Client: The target is ribosome-binding factor A from the Terrabacteria group: MSIKTERLANLLVKEISSILMTEIKDEDIKFVTITHLDLSSDLSYAKVYCTVLNDENRDKCIHDLNGAKGFIRSELMKRKLEMRKIPELNFVFDESIDYGNKIEKIIKEIHEND

My starting nanobody is: QVQLQESGGGLVQAGGSLKLSCTASGLNFRILRMGWFRQIARKKREFVASILWDGGLTNYLDSVKGRFIISRDDAKNTLYLQMNSLKPEDTAVYYCAATVQYIIGGRPYYGTYWGQGTQVTVSS

In silico complex, binder last:
């Protein structure tokens, strides 16, 4: 992503996080955390990466988020962000949480072998 | 890995107050979000409050709004829950939760963690 697109992606992460915390009443998504967002260069599409606390509810949480994406996009439009258009949203689970756990294990093994 | 340690639970009379703390410790991490959940006996763990670490935006369960105040101390990686006007129905094991970011070799990785829980008992 370009520097300009990165700035807009970070703005979207902040604004979507706010909407999820303040405007959504679904108990399953109250502690969903957005880790990063991939924004297309033409601003038409955003892939929103998320983590959940209860892995057993992962699929339900992502399904609920995507069911609410129209409402979330509507709330973004009300905020009158400095963007020429608001992208369509697609929420996905952030698989990098598995990589983080693997790297913690490697770090632990290094410390144990020192 | 990050470890979360809760403290501050105990027995208190209805109408009283308690302040819970949760400290995150570990290597090479920054906190993205922390929050409190509670588990009332034989029920599902329920959300109580959360805070986005950058900017400090908060959210609360409707039944605790105005009575509970979530806050943080960035320097200590510590989350707080000030619980006022406590009711017997607030009796539960309270759990701290966190989502963190790891920066290893300039790349971000993420982890989600729970604390061990601290008992809060509110007597009538």
């Amino acid at each position: 992503m370009s520097i300009k697109t990165e700035r807009l992606a970070n703005l979207l992460v902040k604004e979507i996080s706010s909407i999820l915390m303040t405007e959504i009443k679904d108990e399953d998504i109250k502690f969903v955390t957005i880790t990063h967002l991939d924004l297309s260069s033409d601003l038409s599409y955003a892939k929103v990466y998320c983590t959940v606390l209860n892995d057993e509810n992962r699929d339900k949480c992502i399904h609920d988020l995507n069911g609410a994406k129209g409402f979330i996009r509507s709330e973004l439009m009300k905020r009158k962000l400095e963007m020429r258009k608001i992208p369509e949203l697609n929420f996905v689970f952030d698989e990098s949480i598995d990589y983080g756990n693997k790297i913690e294990k490697i770090i632990k093994e290094i410390h144990e072998n020192d | 890995q990050v470890q979360l340690q809760e403290s501050g639970g105990g027995l208190v009379q209805a109408g009283g107050s308690l302040k819970l703390s949760c400290t995150a410790s570990g290597l090479n991490f920054r906190i993205l979000r922390m929050g409190w959940f509670r588990q009332i006996a034989r029920k599902k763990r329920e959300f109580v409050a959360s805070i986005l670490w950058d900017g400090g935006l908060t959210n609360y369960l409707d039944s605790v709004k105005g009575r509970f105040i979530i806050s943080r101390d960035d320097a200590k990686n510590t989350l707080y829950l000030q619980m006022n006007s406590l009711k017997p129905e607030d009796t539960a094991v309270y759990y701290c939760a966190a989502t963190v970011q790891y920066i290893i070799g300039g790349r971000p990785y993420y982890g989600t963690y729970w604390g061990q829980g601290t008992q809060v008992t509110v007597s009538s």

Where does it sit?

Consultant: It covers the target's loop residues Phe31 and Leu53, strand residues Thr33 and Thr35, and helix residues including Met21 and Glu104. All structures and outcomes here are computed predictions, not measurements. Numbering is sequential, with no antibody scheme, and every swap is in the binder.

Client: The first round takes Thr112 to Asn, in CDR3.

Consultant: Thr112 rests against target Leu53. Computed binding goes up, so this becomes the current lead. Asn keeps that contact and also reaches target Ile97, which may explain the gain.

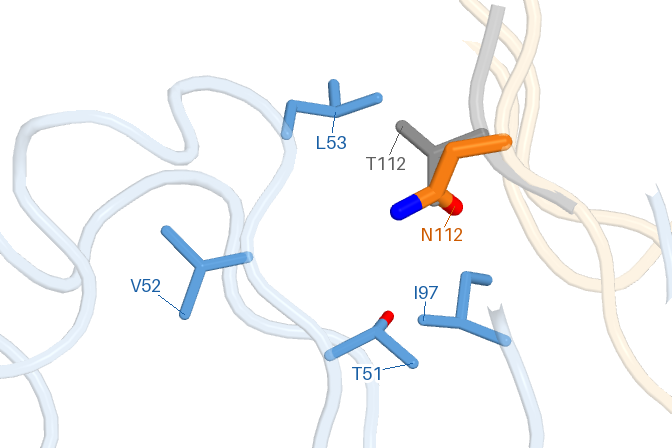
Thr112 to Asn near target Leu53 and Ile97, with the old side chain gray, the new one orange and target residues blue. The close-ups each come from a single predicted structure, whose polar contacts are dashed; the text goes by what most predictions agree on, which may be fewer bonds.

Client: What about Leu32 to Ser, in CDR1?

Consultant: Leu32 lies against target Thr33. The variant is far less likely to bind, by the model, and has no reliable placement. Serine may be too small to support the loop.

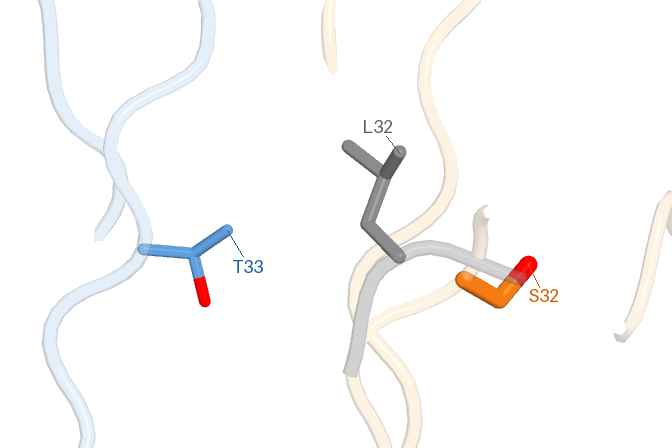
Leu32 to Ser, overlaid on the current lead's pose beside target Thr33.

Client: And Thr99 to Gln, in CDR3?

Consultant: Thr99 touches and hydrogen-bonds to target Thr33. The swap is computed to be unfavorable. Gln bonds to target Thr33 and Thr51, but binder Tyr110 loses its backbone bond to target Thr35. The longer side chain may shift the interface.

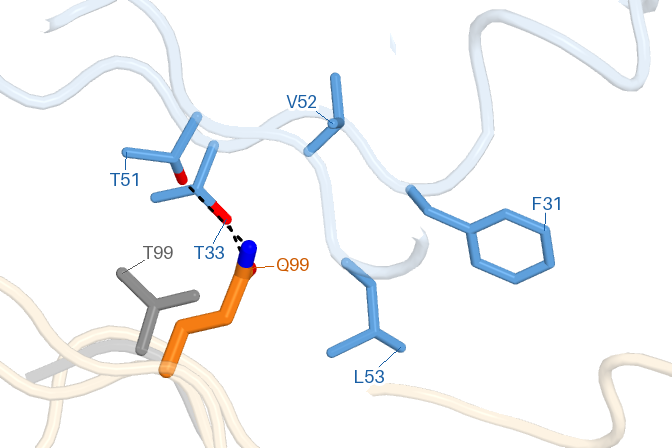
Thr99 to Gln near target Thr33 and Thr51.

Client: Tyr109 to Ala, also in CDR3?

Consultant: In the current lead, Tyr109 leans on target Tyr99. Computed binding stays about level. Ala only grazes target Ser96, Tyr99 and Gly100, so the ring appears dispensable.

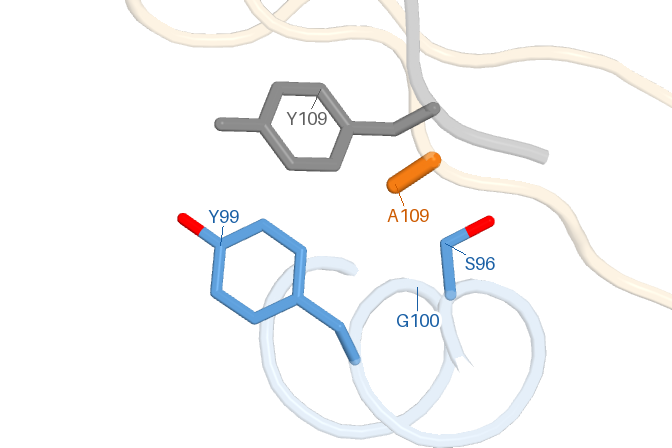
Tyr109 to Ala near target Ser96, Tyr99 and Gly100.

Client: How about Tyr109 to Phe?

Consultant: This removes just the hydroxyl from the ring touching target Tyr99. It is computed to be roughly neutral. Phe meets target Ile103 instead, suggesting a tolerant position. Tyr stays.

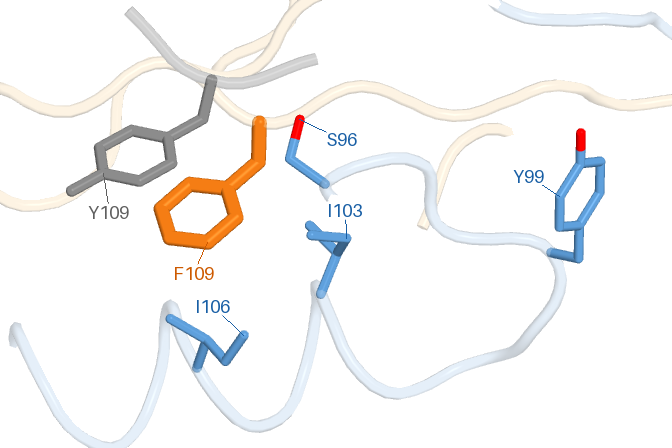
Tyr109 to Phe near target Tyr99 and Ile103.

Client: Next is Arg33 to Gln, in CDR1.

Consultant: Arg33 contacts target Met21 and Phe31 and hydrogen-bonds to the backbone of target Lys30 and Val32. Computed binding goes up sharply, making this the current lead. Gln keeps the Phe31 and Val32 interactions, drops the other two, and bonds to target Thr33, while binder Thr99 loses its bond there. A shorter, neutral side chain probably suits this partly hydrophobic spot better than a charge.

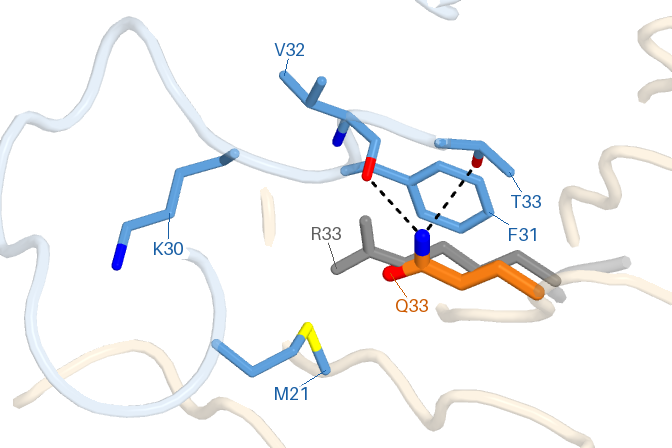
Arg33 to Gln among target Met21, Lys30, Phe31, Val32 and Thr33.

Client: What does Gly111 to Phe do, in CDR3?

Consultant: Gly111 only brushes target Ile97. The swap is computed to be strongly unfavorable, leaving no dependable pose. A ring may not fit, or the loop may need glycine's flexibility.

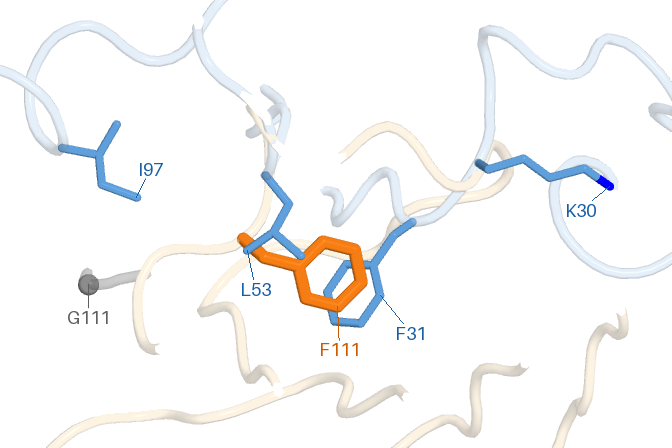
Gly111 to Phe, overlaid on the current lead's pose near target Phe31, Leu53 and Ile97.

Client: Gly35 to Leu, at the end of CDR1?

Consultant: Gly35 makes faint contact with target Phe31. By the model, the variant is less likely to bind. Leu reaches target Leu53, but binder Gln33 and Phe47 lose Phe31, and Gln33 loses its bond to target Val32. Leu probably takes space that Phe31 needs.

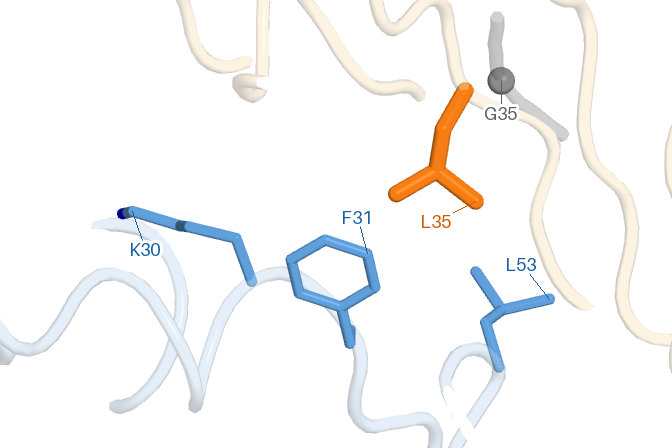
Gly35 to Leu near target Phe31 and Leu53.

Client: In CDR2, what about Ser50 to Tyr?

Consultant: Ser50 sits against target Phe31. Computed binding goes down steeply. Tyr contacts target Met21 instead, and binder Leu32 comes off target Thr33. The ring seems too bulky beside Phe31.

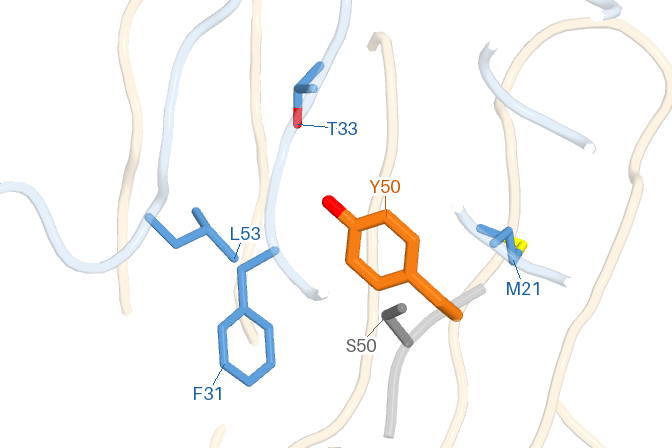
Ser50 to Tyr near target Met21 and Phe31.

Client: And Ala97 to Phe, at the base of CDR3?

Consultant: Ala97 touches target Leu53. This variant is much less likely to bind, by the model. Phe still touches Leu53, but binder Gln33 loses target Phe31 and Val32, so the added bulk may wedge the surfaces apart.

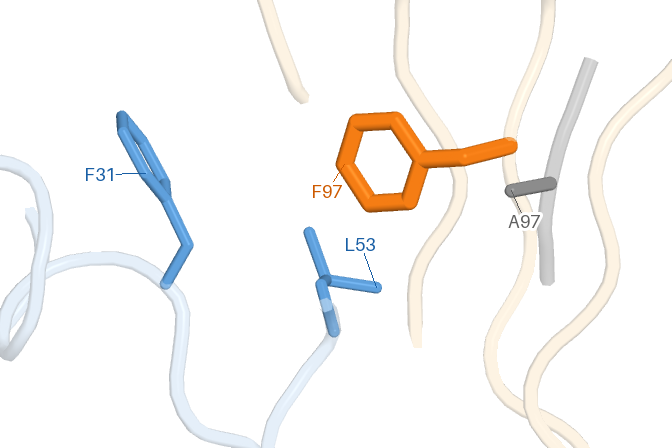
Ala97 to Phe near target Phe31 and Leu53.

Client: Suppose we take Asn112 to Asp.

Consultant: Asn112 contacts target Leu53 and Ile97. Computed binding hardly moves. Similarly shaped Asp keeps both contacts, suggesting that shape matters more than charge here. Asn stays.

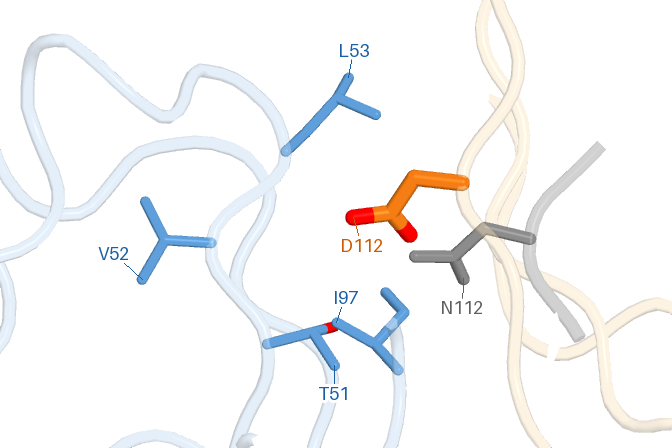
Asn112 to Asp near target Leu53 and Ile97.

Client: Leu32 to Gln?

Consultant: Leu32 still rests on target Thr33. The variant is about as likely to bind, by the model, and is not kept. Gln scarcely meets Thr33, so that contact doesn't explain serine's result. A longer side chain may simply support CDR1 better.

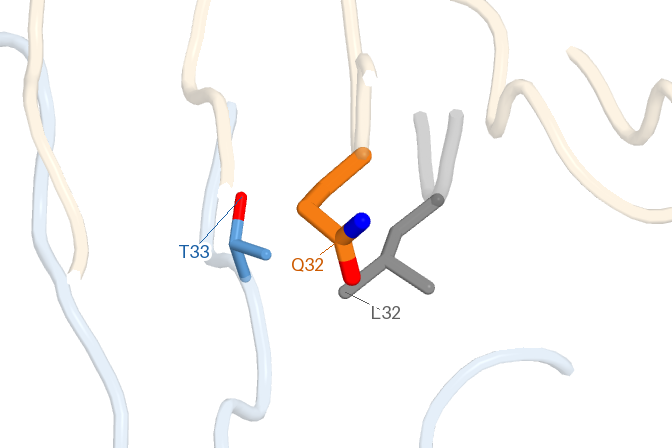
Leu32 to Gln beside target Thr33.

Client: What about Gly111 to Tyr?

Consultant: The glycine has just its light contact with target Ile97. Computed binding goes down heavily, and the model cannot place the binder with confidence. As with Phe, crowding or lost flexibility could be responsible.

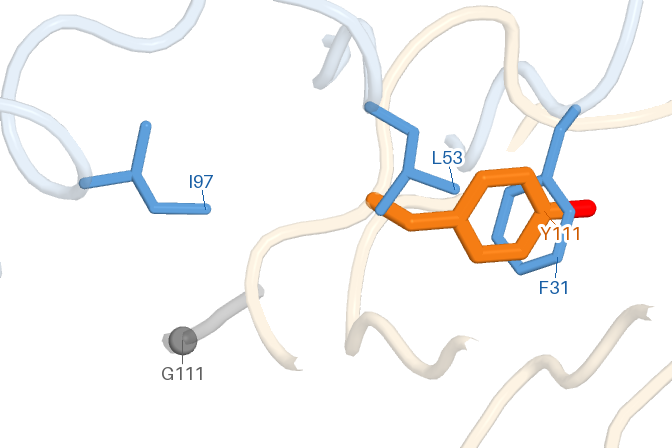
Gly111 to Tyr, overlaid on the current lead's pose near target Phe31, Leu53 and Ile97.

Client: Tyr113 to Lys, in CDR3?

Consultant: Tyr113 has no consistent contact with the target. The swap is computed to be about neutral, so Tyr stays. Lys forms a salt bridge with target Glu104, while binder Tyr110 loses its bond to target Thr35. The two effects may cancel.

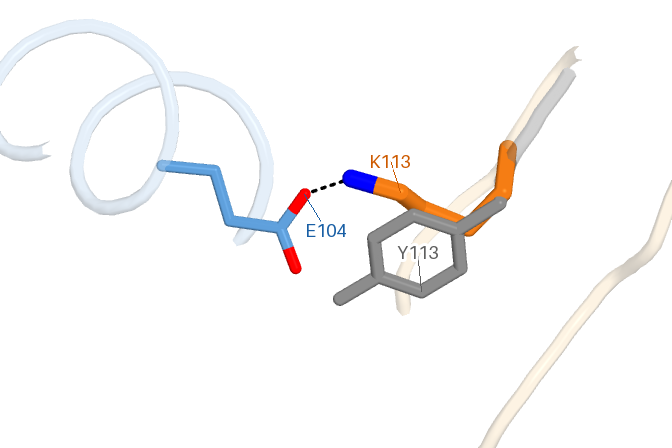
Tyr113 to Lys beside target Glu104.

Client: How does Ser50 to Lys fare?

Consultant: The serine's partner is target Phe31. Computed binding goes down, though less than with Tyr. Lys touches target Met21, Lys30 and Phe31 and bonds to the Lys30 backbone, but binder Phe47 loses Phe31. Again bulk seems costly, perhaps less so when flexible.

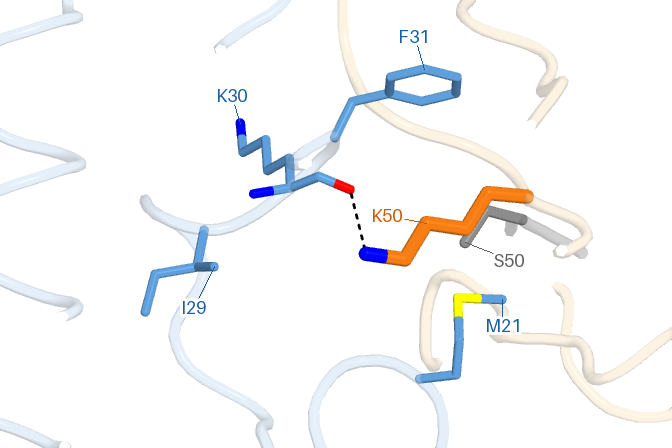
Ser50 to Lys among target Met21, Lys30 and Phe31.

Client: Met34 to Ile, in CDR1?

Consultant: Met34 just skims target Phe31. Computed binding is essentially unchanged, and Met stays. Ile skims it too, probably because this position mainly faces the nanobody's core.

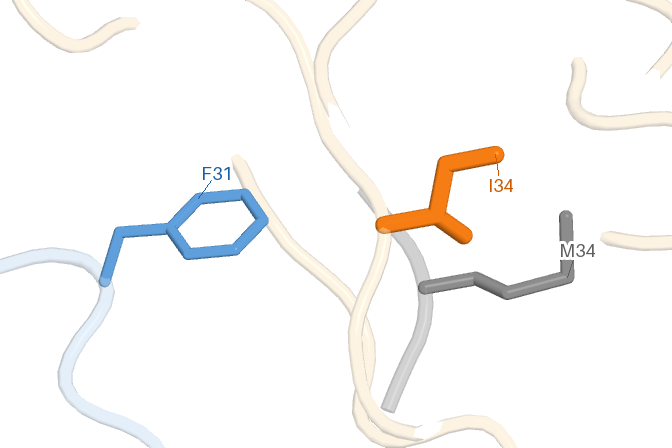
Met34 to Ile near target Phe31.

Client: And Thr99 to Gln, now with binder Gln33 in place?

Consultant: Here Thr99 touches target Thr33 without a hydrogen bond. The swap is computed to be very unfavorable. Gln bonds to target Thr33, Thr51 and the Phe31 backbone, but the binder's Gln1, Phe47 and Leu52 lose target Glu104, Phe31 and Ser17, respectively. In both backgrounds, the extra bonds appear to come at the expense of fit elsewhere.

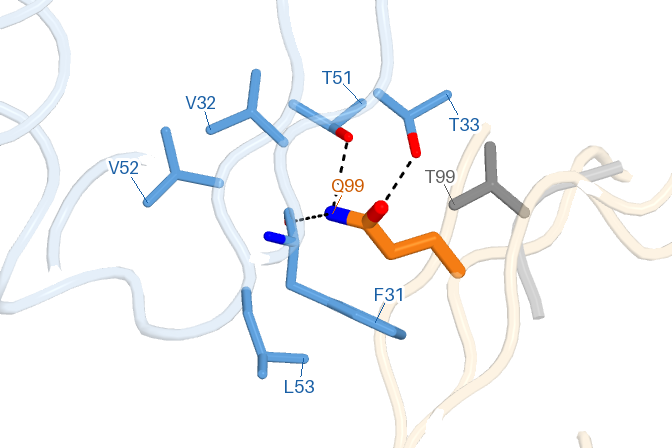
Thr99 to Gln among target Phe31, Thr33 and Thr51.

Client: Which design comes out best?

Consultant: The one carrying Thr112 to Asn and Arg33 to Gln. It is far more likely to bind than the start, by the model, and its predicted interface is confident: QVQLQESGGGLVQAGGSLKLSCTASGLNFRILQMGWFRQIARKKREFVASILWDGGLTNYLDSVKGRFIISRDDAKNTLYLQMNSLKPEDTAVYYCAATVQYIIGGRPYYGNYWGQGTQVTVSS

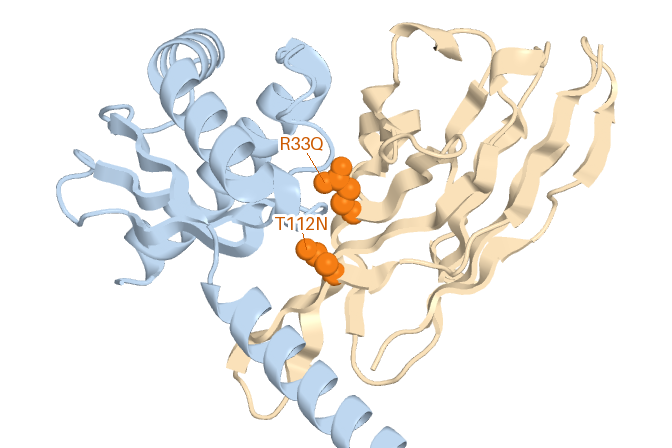
The final complex, with the target pale blue, the binder pale orange and the changed side chains as orange spheres.

Client: So what does this target want from a binder?

Consultant: The predictions favor a close hydrophobic fit around target Phe31 and Leu53. The binder's framework supplies it through Phe37, Phe47 and Trp114, alongside small residues: Gly35, Ser50 and Ala97. Binder Leu52 and Asn59 cover target Met21, and binder Tyr110 bonds to the backbone of target Thr35.

At binder position 33, they favor neutral Gln, bonding to target Val32 and Thr33. Position 112 suits Asn or Asp against target Leu53 and Ile97, position 99 prefers compact Thr, and position 32 accepts Leu or Gln. Positions 34, 109 and 113 tolerate the swaps tried.

They argue against Ser at binder position 32, Gln at 99, aromatic rings at 111, and added bulk at 35, 50 or 97. A new hydrogen bond or salt bridge brings no predicted gain by itself when the surrounding fit suffers.